# Mutating a minibinder against a bacterial tetraphosphatase

The target was the HD domain of the symmetrical bis(5'-nucleosyl)-tetraphosphatase from *Halalkalibacterium halodurans*.

Target sequence: RYQHTIGVMETAIDLAKLYGADQQKAELAAIFHDYAKFRDKNEMRTLIREKLSQQDILFYGDELLHAPCGAYYVREEVGIEDEDVLQAIRFHTTGRPNMSLLEKIIFLADYIEPN

Starting binder: LSEAEDQGFANQVLDLMAVVDGMLDDLANQLHAVRALPDSAISERERARQEKEILDEMFRVIDGFAAGDERIERARRRVAQ

Predicted structure:
């Protein structure tokens, strides 16, 4: 798990260099992208219903809850308020239409990282 | 709208994601194969060229997915109503 996060971080930084994105934001988003990965799923479903605008996540099963919930928790618990970073965390599993370069980088880093 | 209709749209989204996941996994495997070539088999310049070509294709795959993703936007609007 720790090796996965390091692999994603290194991949995201390399992609940011190659494609001209903010390397520090790529590093930060990568470090926190799975912040809610092992959080209680009933807690996450309650959070989505009560606090988040993106309700469609409730219909995708349990494996996609952590990205939008993680963005919320990272803002509230870690204190990261950079919207570029938070959106890259939020959409790193499903993507969205018209993703920023940073969002695309974090999305792809999960597939590319070697661990 | 009924919960069954919302789940039907979500299942279509999940099907598209599975197709994209397969395409990206295949490209990632190609990338790892290029990275694994010994320096005696490929120049540094040619390795970088091949890696870039594969990475560019990965970005094109997700751009195509995002552009065709109007169904997710419709489902999101209906749930919000």

All structures and effects on binding described here came from a structure prediction model, so they are presumably sensible estimates, but none was measured.

## Aspartate 21 to serine

Changing the binder's aspartate 21 to serine decreased predicted affinity. In helix 1, Asp21 had both hydrogen-bonded to and rested against the target's Tyr111. The smaller serine kept only the bond, suggesting that the packing mattered too. The starting design remained the incumbent.

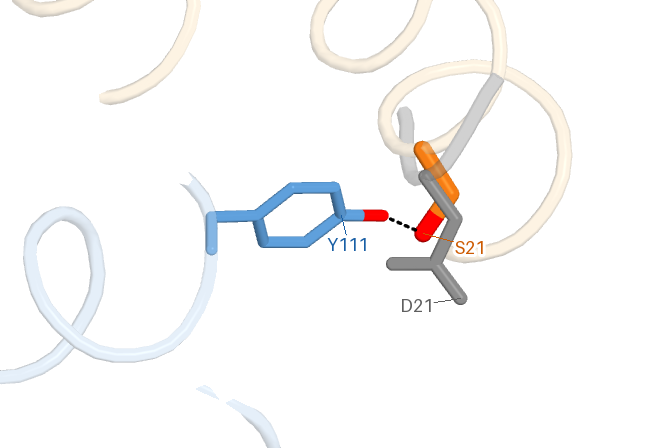
Aspartate 21 to serine beside target Tyr111, with the old side chain gray, the new one orange and the target blue. These views use one predicted model apiece and draw its polar contacts as dashes; the text follows the consensus of the predictions, so the two can differ.

## Alanine 10 to isoleucine

Mutating alanine 10 to isoleucine was predicted to be strongly deleterious. Ala10, in helix 1, had nestled against the target's Phe59 and Tyr60. Isoleucine retained only Tyr60, and the binder's Asp6 and Gln7 also lost hold of Phe59. The branched side chain probably needed more room than these rings allowed.

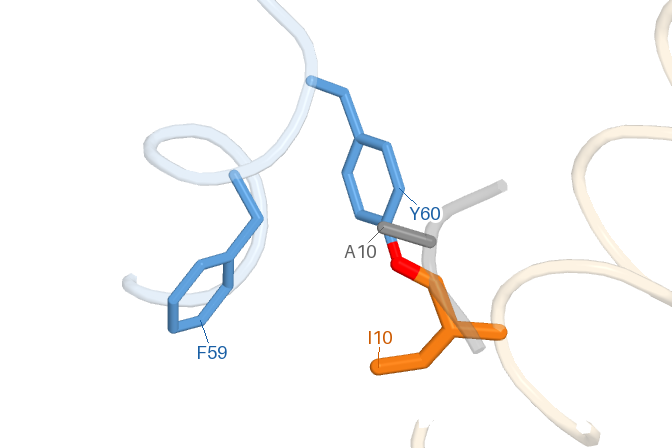
Alanine 10 to isoleucine, with target Phe59 and Tyr60.

## Alanine 66 to glycine and arginine 76 to lysine

Together, alanine 66 to glycine and arginine 76 to lysine, both in helix 2, weakened predicted binding. Lys76 reached the target's Pro97 and hydrogen-bonded to its Gly95 backbone, but Gly66 gave up alanine's packing against Pro97. This mutant alone could not show which mutation was responsible.

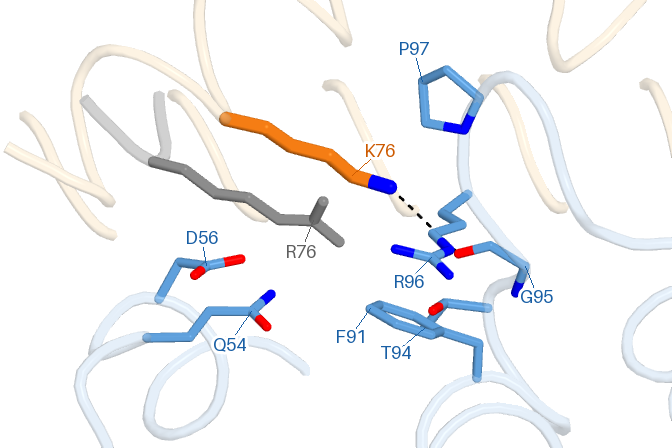
Arginine 76 to lysine, with target residues including Gly95 and Pro97.

## Aspartate 25 to isoleucine

Predicted affinity increased on changing aspartate 25 to isoleucine. The aspartate, in helix 1, had only grazed the target's Tyr111, whereas isoleucine lay against it. Nonpolar contact with the ring may have helped, as may the removal of aspartate, a poor helix former. This mutant became the incumbent.

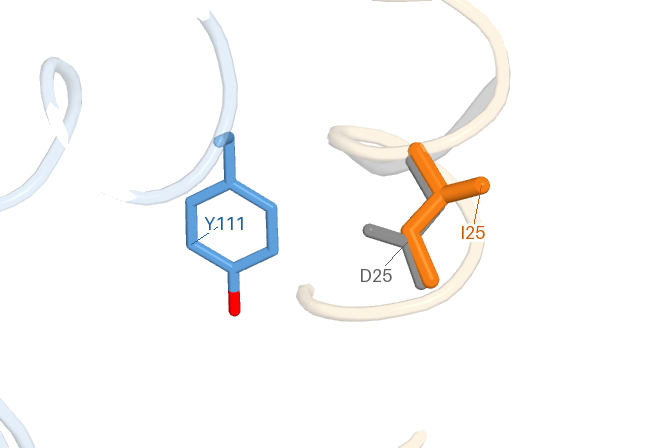
Aspartate 25 to isoleucine, next to target Tyr111.

## Phenylalanine 65 to tyrosine

The mutation of phenylalanine 65 to tyrosine was predicted to boost binding slightly. From helix 2, Phe65 had leaned on the target's loop residues Thr94 and Gly95. Tyrosine stayed against Thr94 and added a hydrogen bond to its backbone, plausibly a good use of the new hydroxyl. The mutation was carried forward.

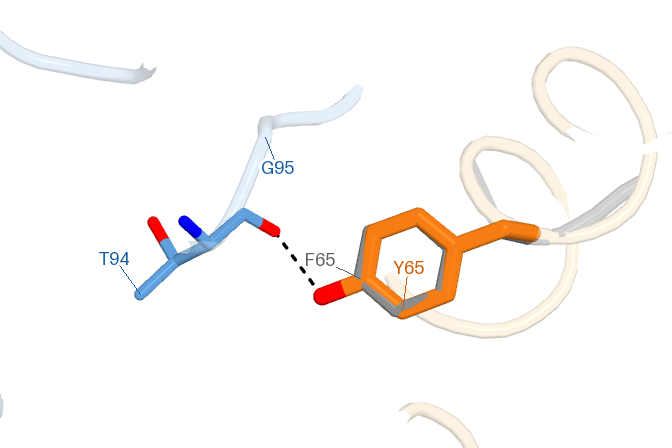
Phenylalanine 65 to tyrosine, with target Thr94 and Gly95.

## Lysine 52 to arginine and arginine 76 to lysine

Pairing lysine 52 to arginine with arginine 76 to lysine was predicted to be neutral. In helix 2, Arg52 gained a hydrogen bond to the target's Tyr19 but lost lysine's contact with its Leu18, perhaps an even trade. Lys76 merely brushed the target's Asp56. Neither mutation was adopted here.

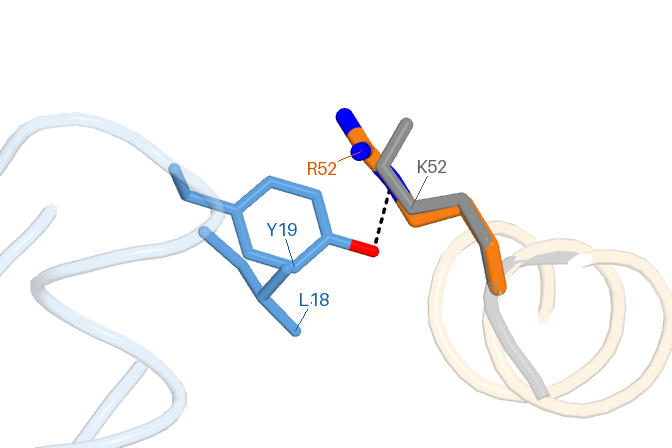
Lysine 52 to arginine, with target Leu18 and Tyr19.

## Isoleucine 25 to glutamate

Switching isoleucine 25 to glutamate left predicted affinity about the same. Glutamate hardly reached the target's Tyr111, although the binder's Ala28 now met that residue. Hydrophobic packing by residue 25 therefore seemed dispensable, and the earlier gain may have owed more to removing aspartate. The incumbent kept Ile25.

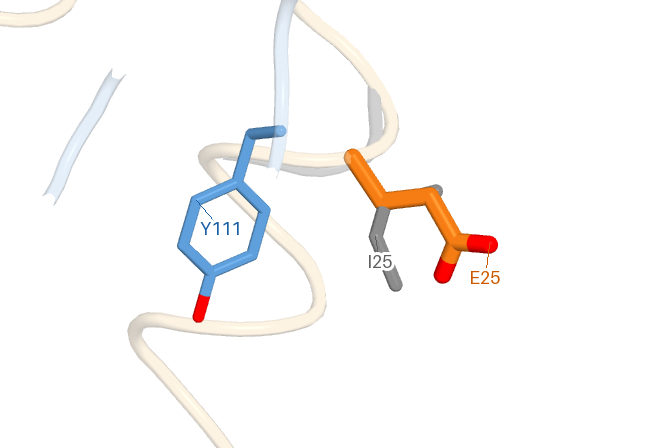
Isoleucine 25 to glutamate, beside target Tyr111.

## Histidine 32 to tyrosine

By the model, changing histidine 32 to tyrosine made the design far less likely to bind. His32, in helix 1, had hydrogen-bonded to the target's Ile112 backbone. Tyrosine did so too and also engaged the target's Glu113 and Pro114, so local contacts did not explain the drop. Farther away, binder Gln7 left target Phe59 and binder Ile62 left target Met99, hinting that the larger ring shifted the whole binder.

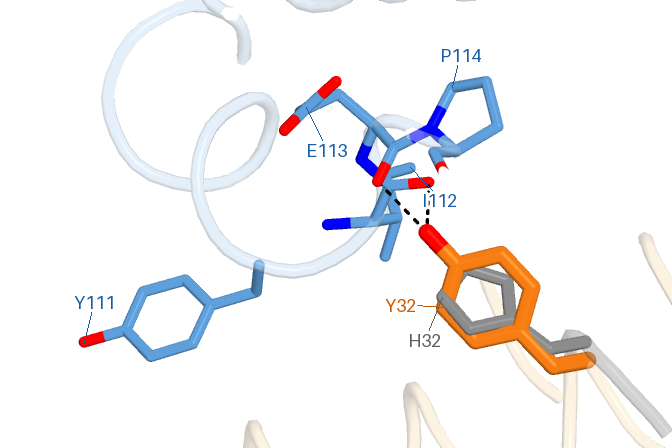
Histidine 32 to tyrosine, with target Tyr111 through Pro114.

## Glutamine 7 to arginine and methionine 17 to lysine

A mutant combining glutamine 7 to arginine and methionine 17 to lysine, both in helix 1, showed little change in predicted binding. Arg7 still touched the target's Phe59 but lost the hydrogen bond to its backbone. Lys17 exchanged contact with target Leu64 for packing and a backbone hydrogen bond at target Thr93. The incumbent stood.

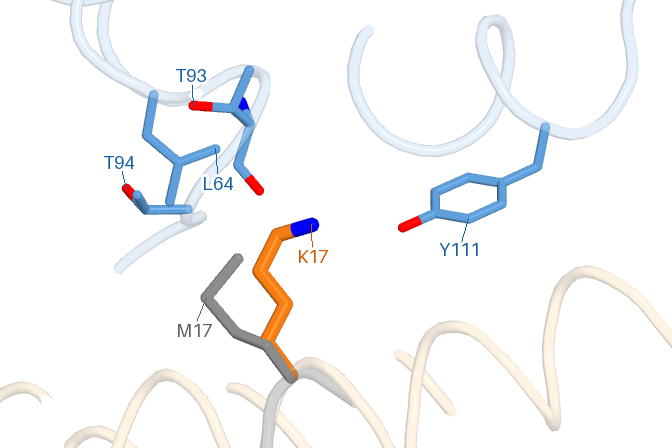
Methionine 17 to lysine, with target Leu64, Thr93, Thr94 and Tyr111.

## Isoleucine 62 to methionine

Converting isoleucine 62 to methionine was predicted to diminish binding. Both side chains sat in helix 2 against the target's Met99, Lys104, Phe107 and Leu108, but outlying contacts slipped, including that of binder Met17 with target Leu64. The longer, more flexible methionine may have fitted this largely nonpolar patch less snugly.

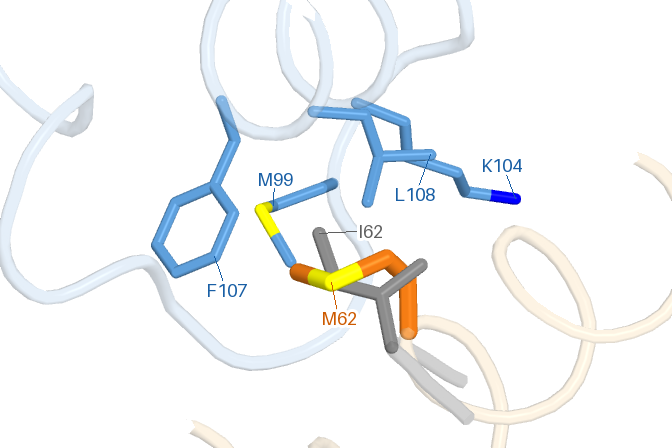
Isoleucine 62 to methionine, among target Met99, Lys104, Phe107 and Leu108.

## Glutamate 70 to histidine

Predicted binding was weaker after mutating glutamate 70 to histidine. Glu70, in helix 2, had rested on the target's Pro97, whereas histidine found no lasting partner. The binder's Asp69 also left Pro97, and its Tyr65 stopped packing against target Thr94, suggesting a looser grip on this loop.

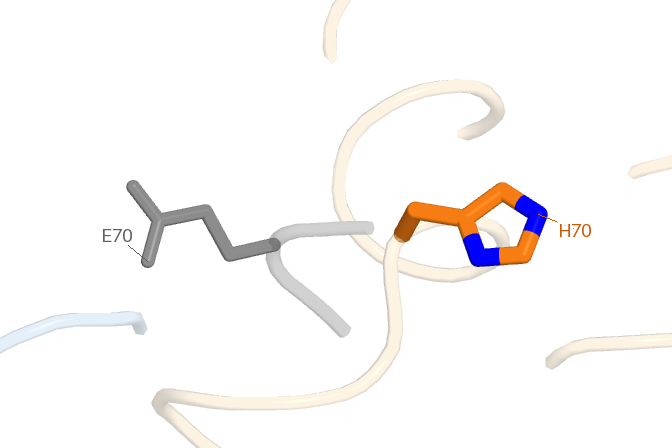
Glutamate 70 to histidine, with the old binder overlaid on the new pose and no target residue near enough to draw.

## Alanine 66 to glycine

On its own, alanine 66 to glycine was predicted to be deleterious. Alanine's light touch on the target loop from Arg96 to Met99 disappeared, as did the hydrogen bond from binder Tyr65 to target Thr94. Glycine lacks a methyl group and tends to destabilize helices, which could account for both mutants that carried it.

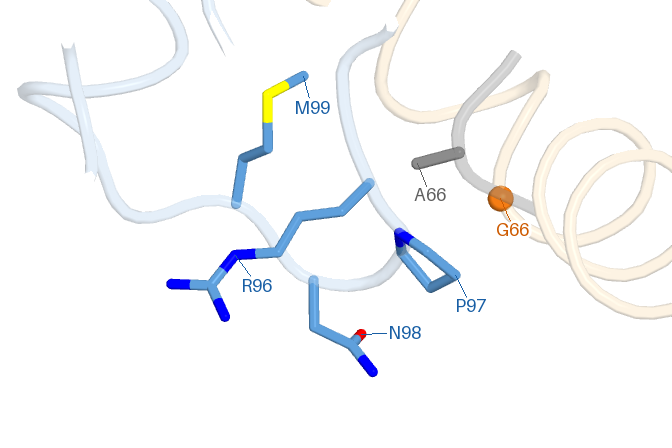
Alanine 66 to glycine, with target Arg96 through Met99.

## Phenylalanine 59 to tryptophan

Predicted affinity decreased sharply on changing the binder's phenylalanine 59 to tryptophan. This helix 2 residue had fitted among the target's Tyr19, Leu101, Lys104, Ile105 and Leu108. Tryptophan hydrogen-bonded to Tyr19 but lost Leu101, and binder Lys52 came away from target Leu18 and Tyr19. The pocket was probably too tight for the larger ring system.

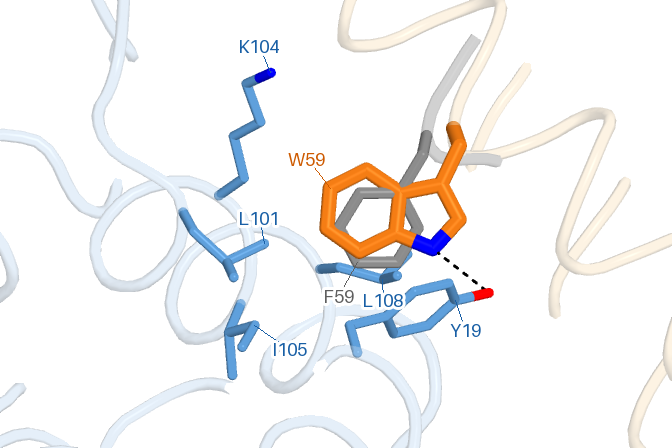
Phenylalanine 59 to tryptophan, among target Tyr19, Leu101, Lys104, Ile105 and Leu108.

## Aspartate 69 to leucine and arginine 76 to lysine

The combination of aspartate 69 to leucine and arginine 76 to lysine was predicted to be beneficial. In helix 2, Asp69 had touched only the target's Pro97, while leucine covered Arg96 as well, and binder Tyr65 gained contact with target Phe107. Lys76 just skimmed target Asp56. Leucine plausibly suited the proline ring and arginine's aliphatic stem, but neither mutation was tested alone. Both entered the incumbent.

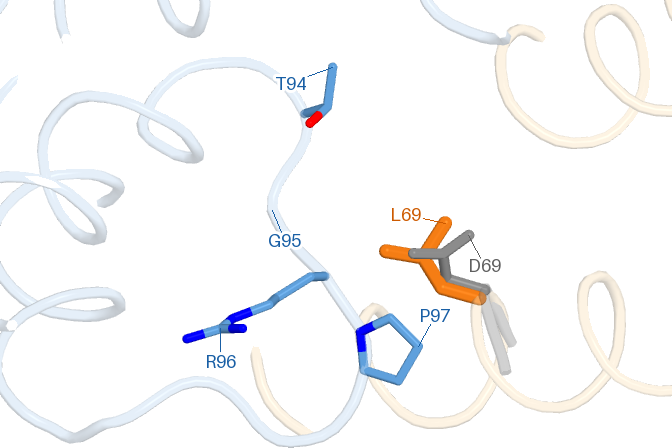
Aspartate 69 to leucine, with target Thr94 through Pro97.

## Isoleucine 62 to valine

Shortening isoleucine 62 to valine made little difference to predicted affinity. Valine still met the target's Met99, Lys104, Phe107 and Leu108. Unlike methionine, it shares isoleucine's compact, beta-branched shape, which may be what this patch preferred. Ile62 was retained.

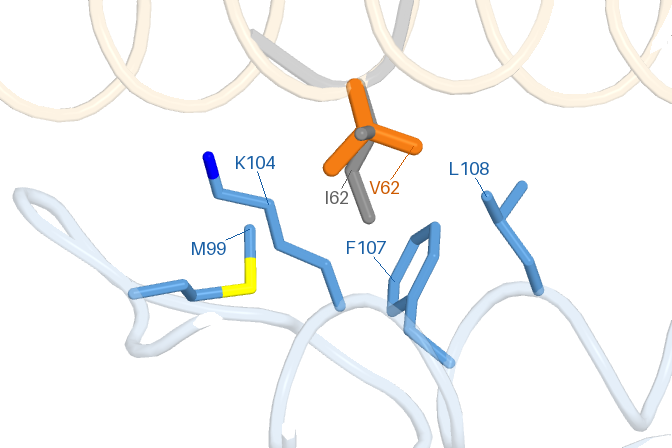
Isoleucine 62 to valine, among target Met99, Lys104, Phe107 and Leu108.

## Glutamate 3 to methionine

The glutamate 3 to methionine mutant was about as likely to bind as the incumbent, by the model. Near the start of helix 1, either side chain made only glancing contact with the target's Phe59, probably too little for its chemistry to matter. Glu3 stayed.

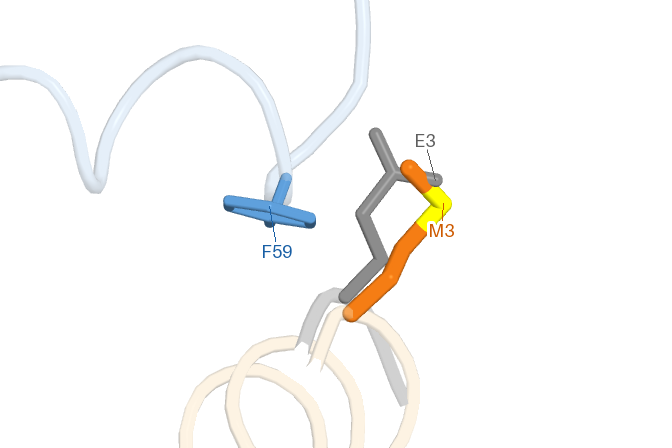
Glutamate 3 to methionine, near target Phe59.

## Glutamine 7 to arginine

Tested alone, glutamine 7 to arginine was predicted to be neutral. Arginine again lay against the target's Phe59 without glutamine's hydrogen bond to the backbone, suggesting that this bond was dispensable while the packing remained. The mutation was not kept.

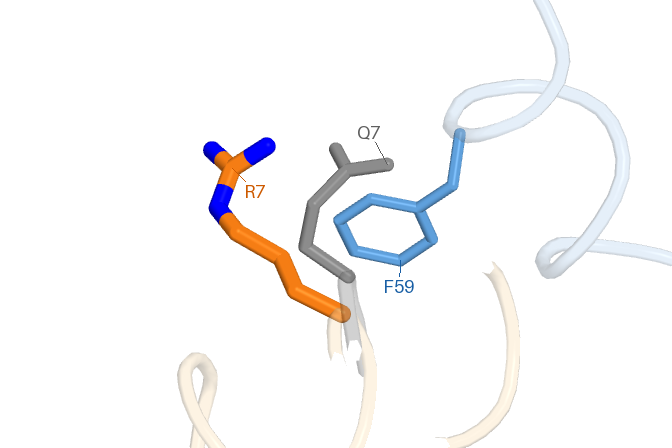
Glutamine 7 to arginine, beside target Phe59.

## Aspartate 6 to leucine

Predicted binding held steady on mutating aspartate 6 to leucine. Both residues contacted the target's Phe59 from helix 1, and leucine found no further partner, so extra hydrophobicity apparently offered little at this edge. The incumbent was unchanged.

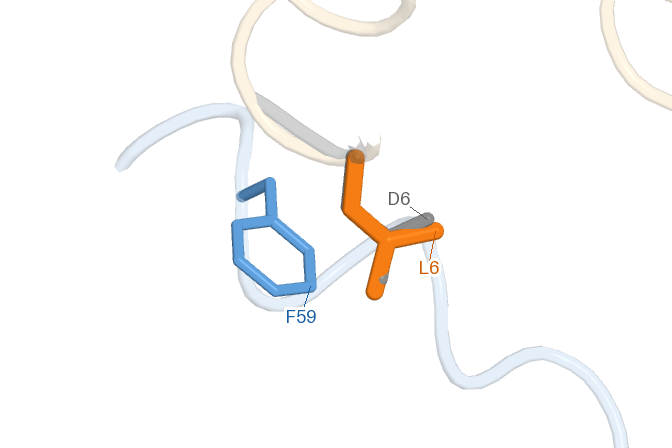
Aspartate 6 to leucine, beside target Phe59.

## The final design

The best design carried aspartate 25 to isoleucine, phenylalanine 65 to tyrosine, aspartate 69 to leucine and arginine 76 to lysine. Its predicted binding was far stronger than that of the start, and its interface was modelled with confidence.

Final binder: LSEAEDQGFANQVLDLMAVVDGMLIDLANQLHAVRALPDSAISERERARQEKEILDEMFRVIDGYAAGLERIERAKRRVAQ

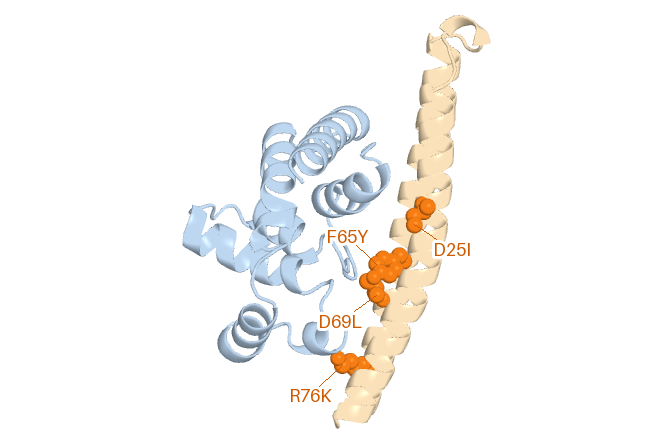
The final complex, with the target pale blue, the binder pale orange and side chains that differ from the start as orange spheres.

## What this target wants from a binder

The predictions favored a closely fitted nonpolar core. On the binder, that meant phenylalanine at 59 in the pocket around target Tyr19 and Ile105, isoleucine or valine at 62 against target Phe107 and Leu108, and a small alanine at 10 against target Phe59 and Tyr60.

Along the target loop from Thr94 to Pro97, they favored binder Tyr65, Ala66 and Glu70, plus Leu69, which was tested only alongside Lys76. Near target Tyr111 and Ile112, they favored aspartate at 21, isoleucine or glutamate at 25, and histidine at 32. Binder positions 3, 6 and 7 tolerated the replacements tried.

The changes to avoid, by the model, were chiefly added bulk at 10, 32 and 59, where even the new hydrogen bonds of Tyr32 and Trp59 did not compensate. Serine at 21, methionine at 62, glycine at 66 and histidine at 70 carried smaller predicted costs.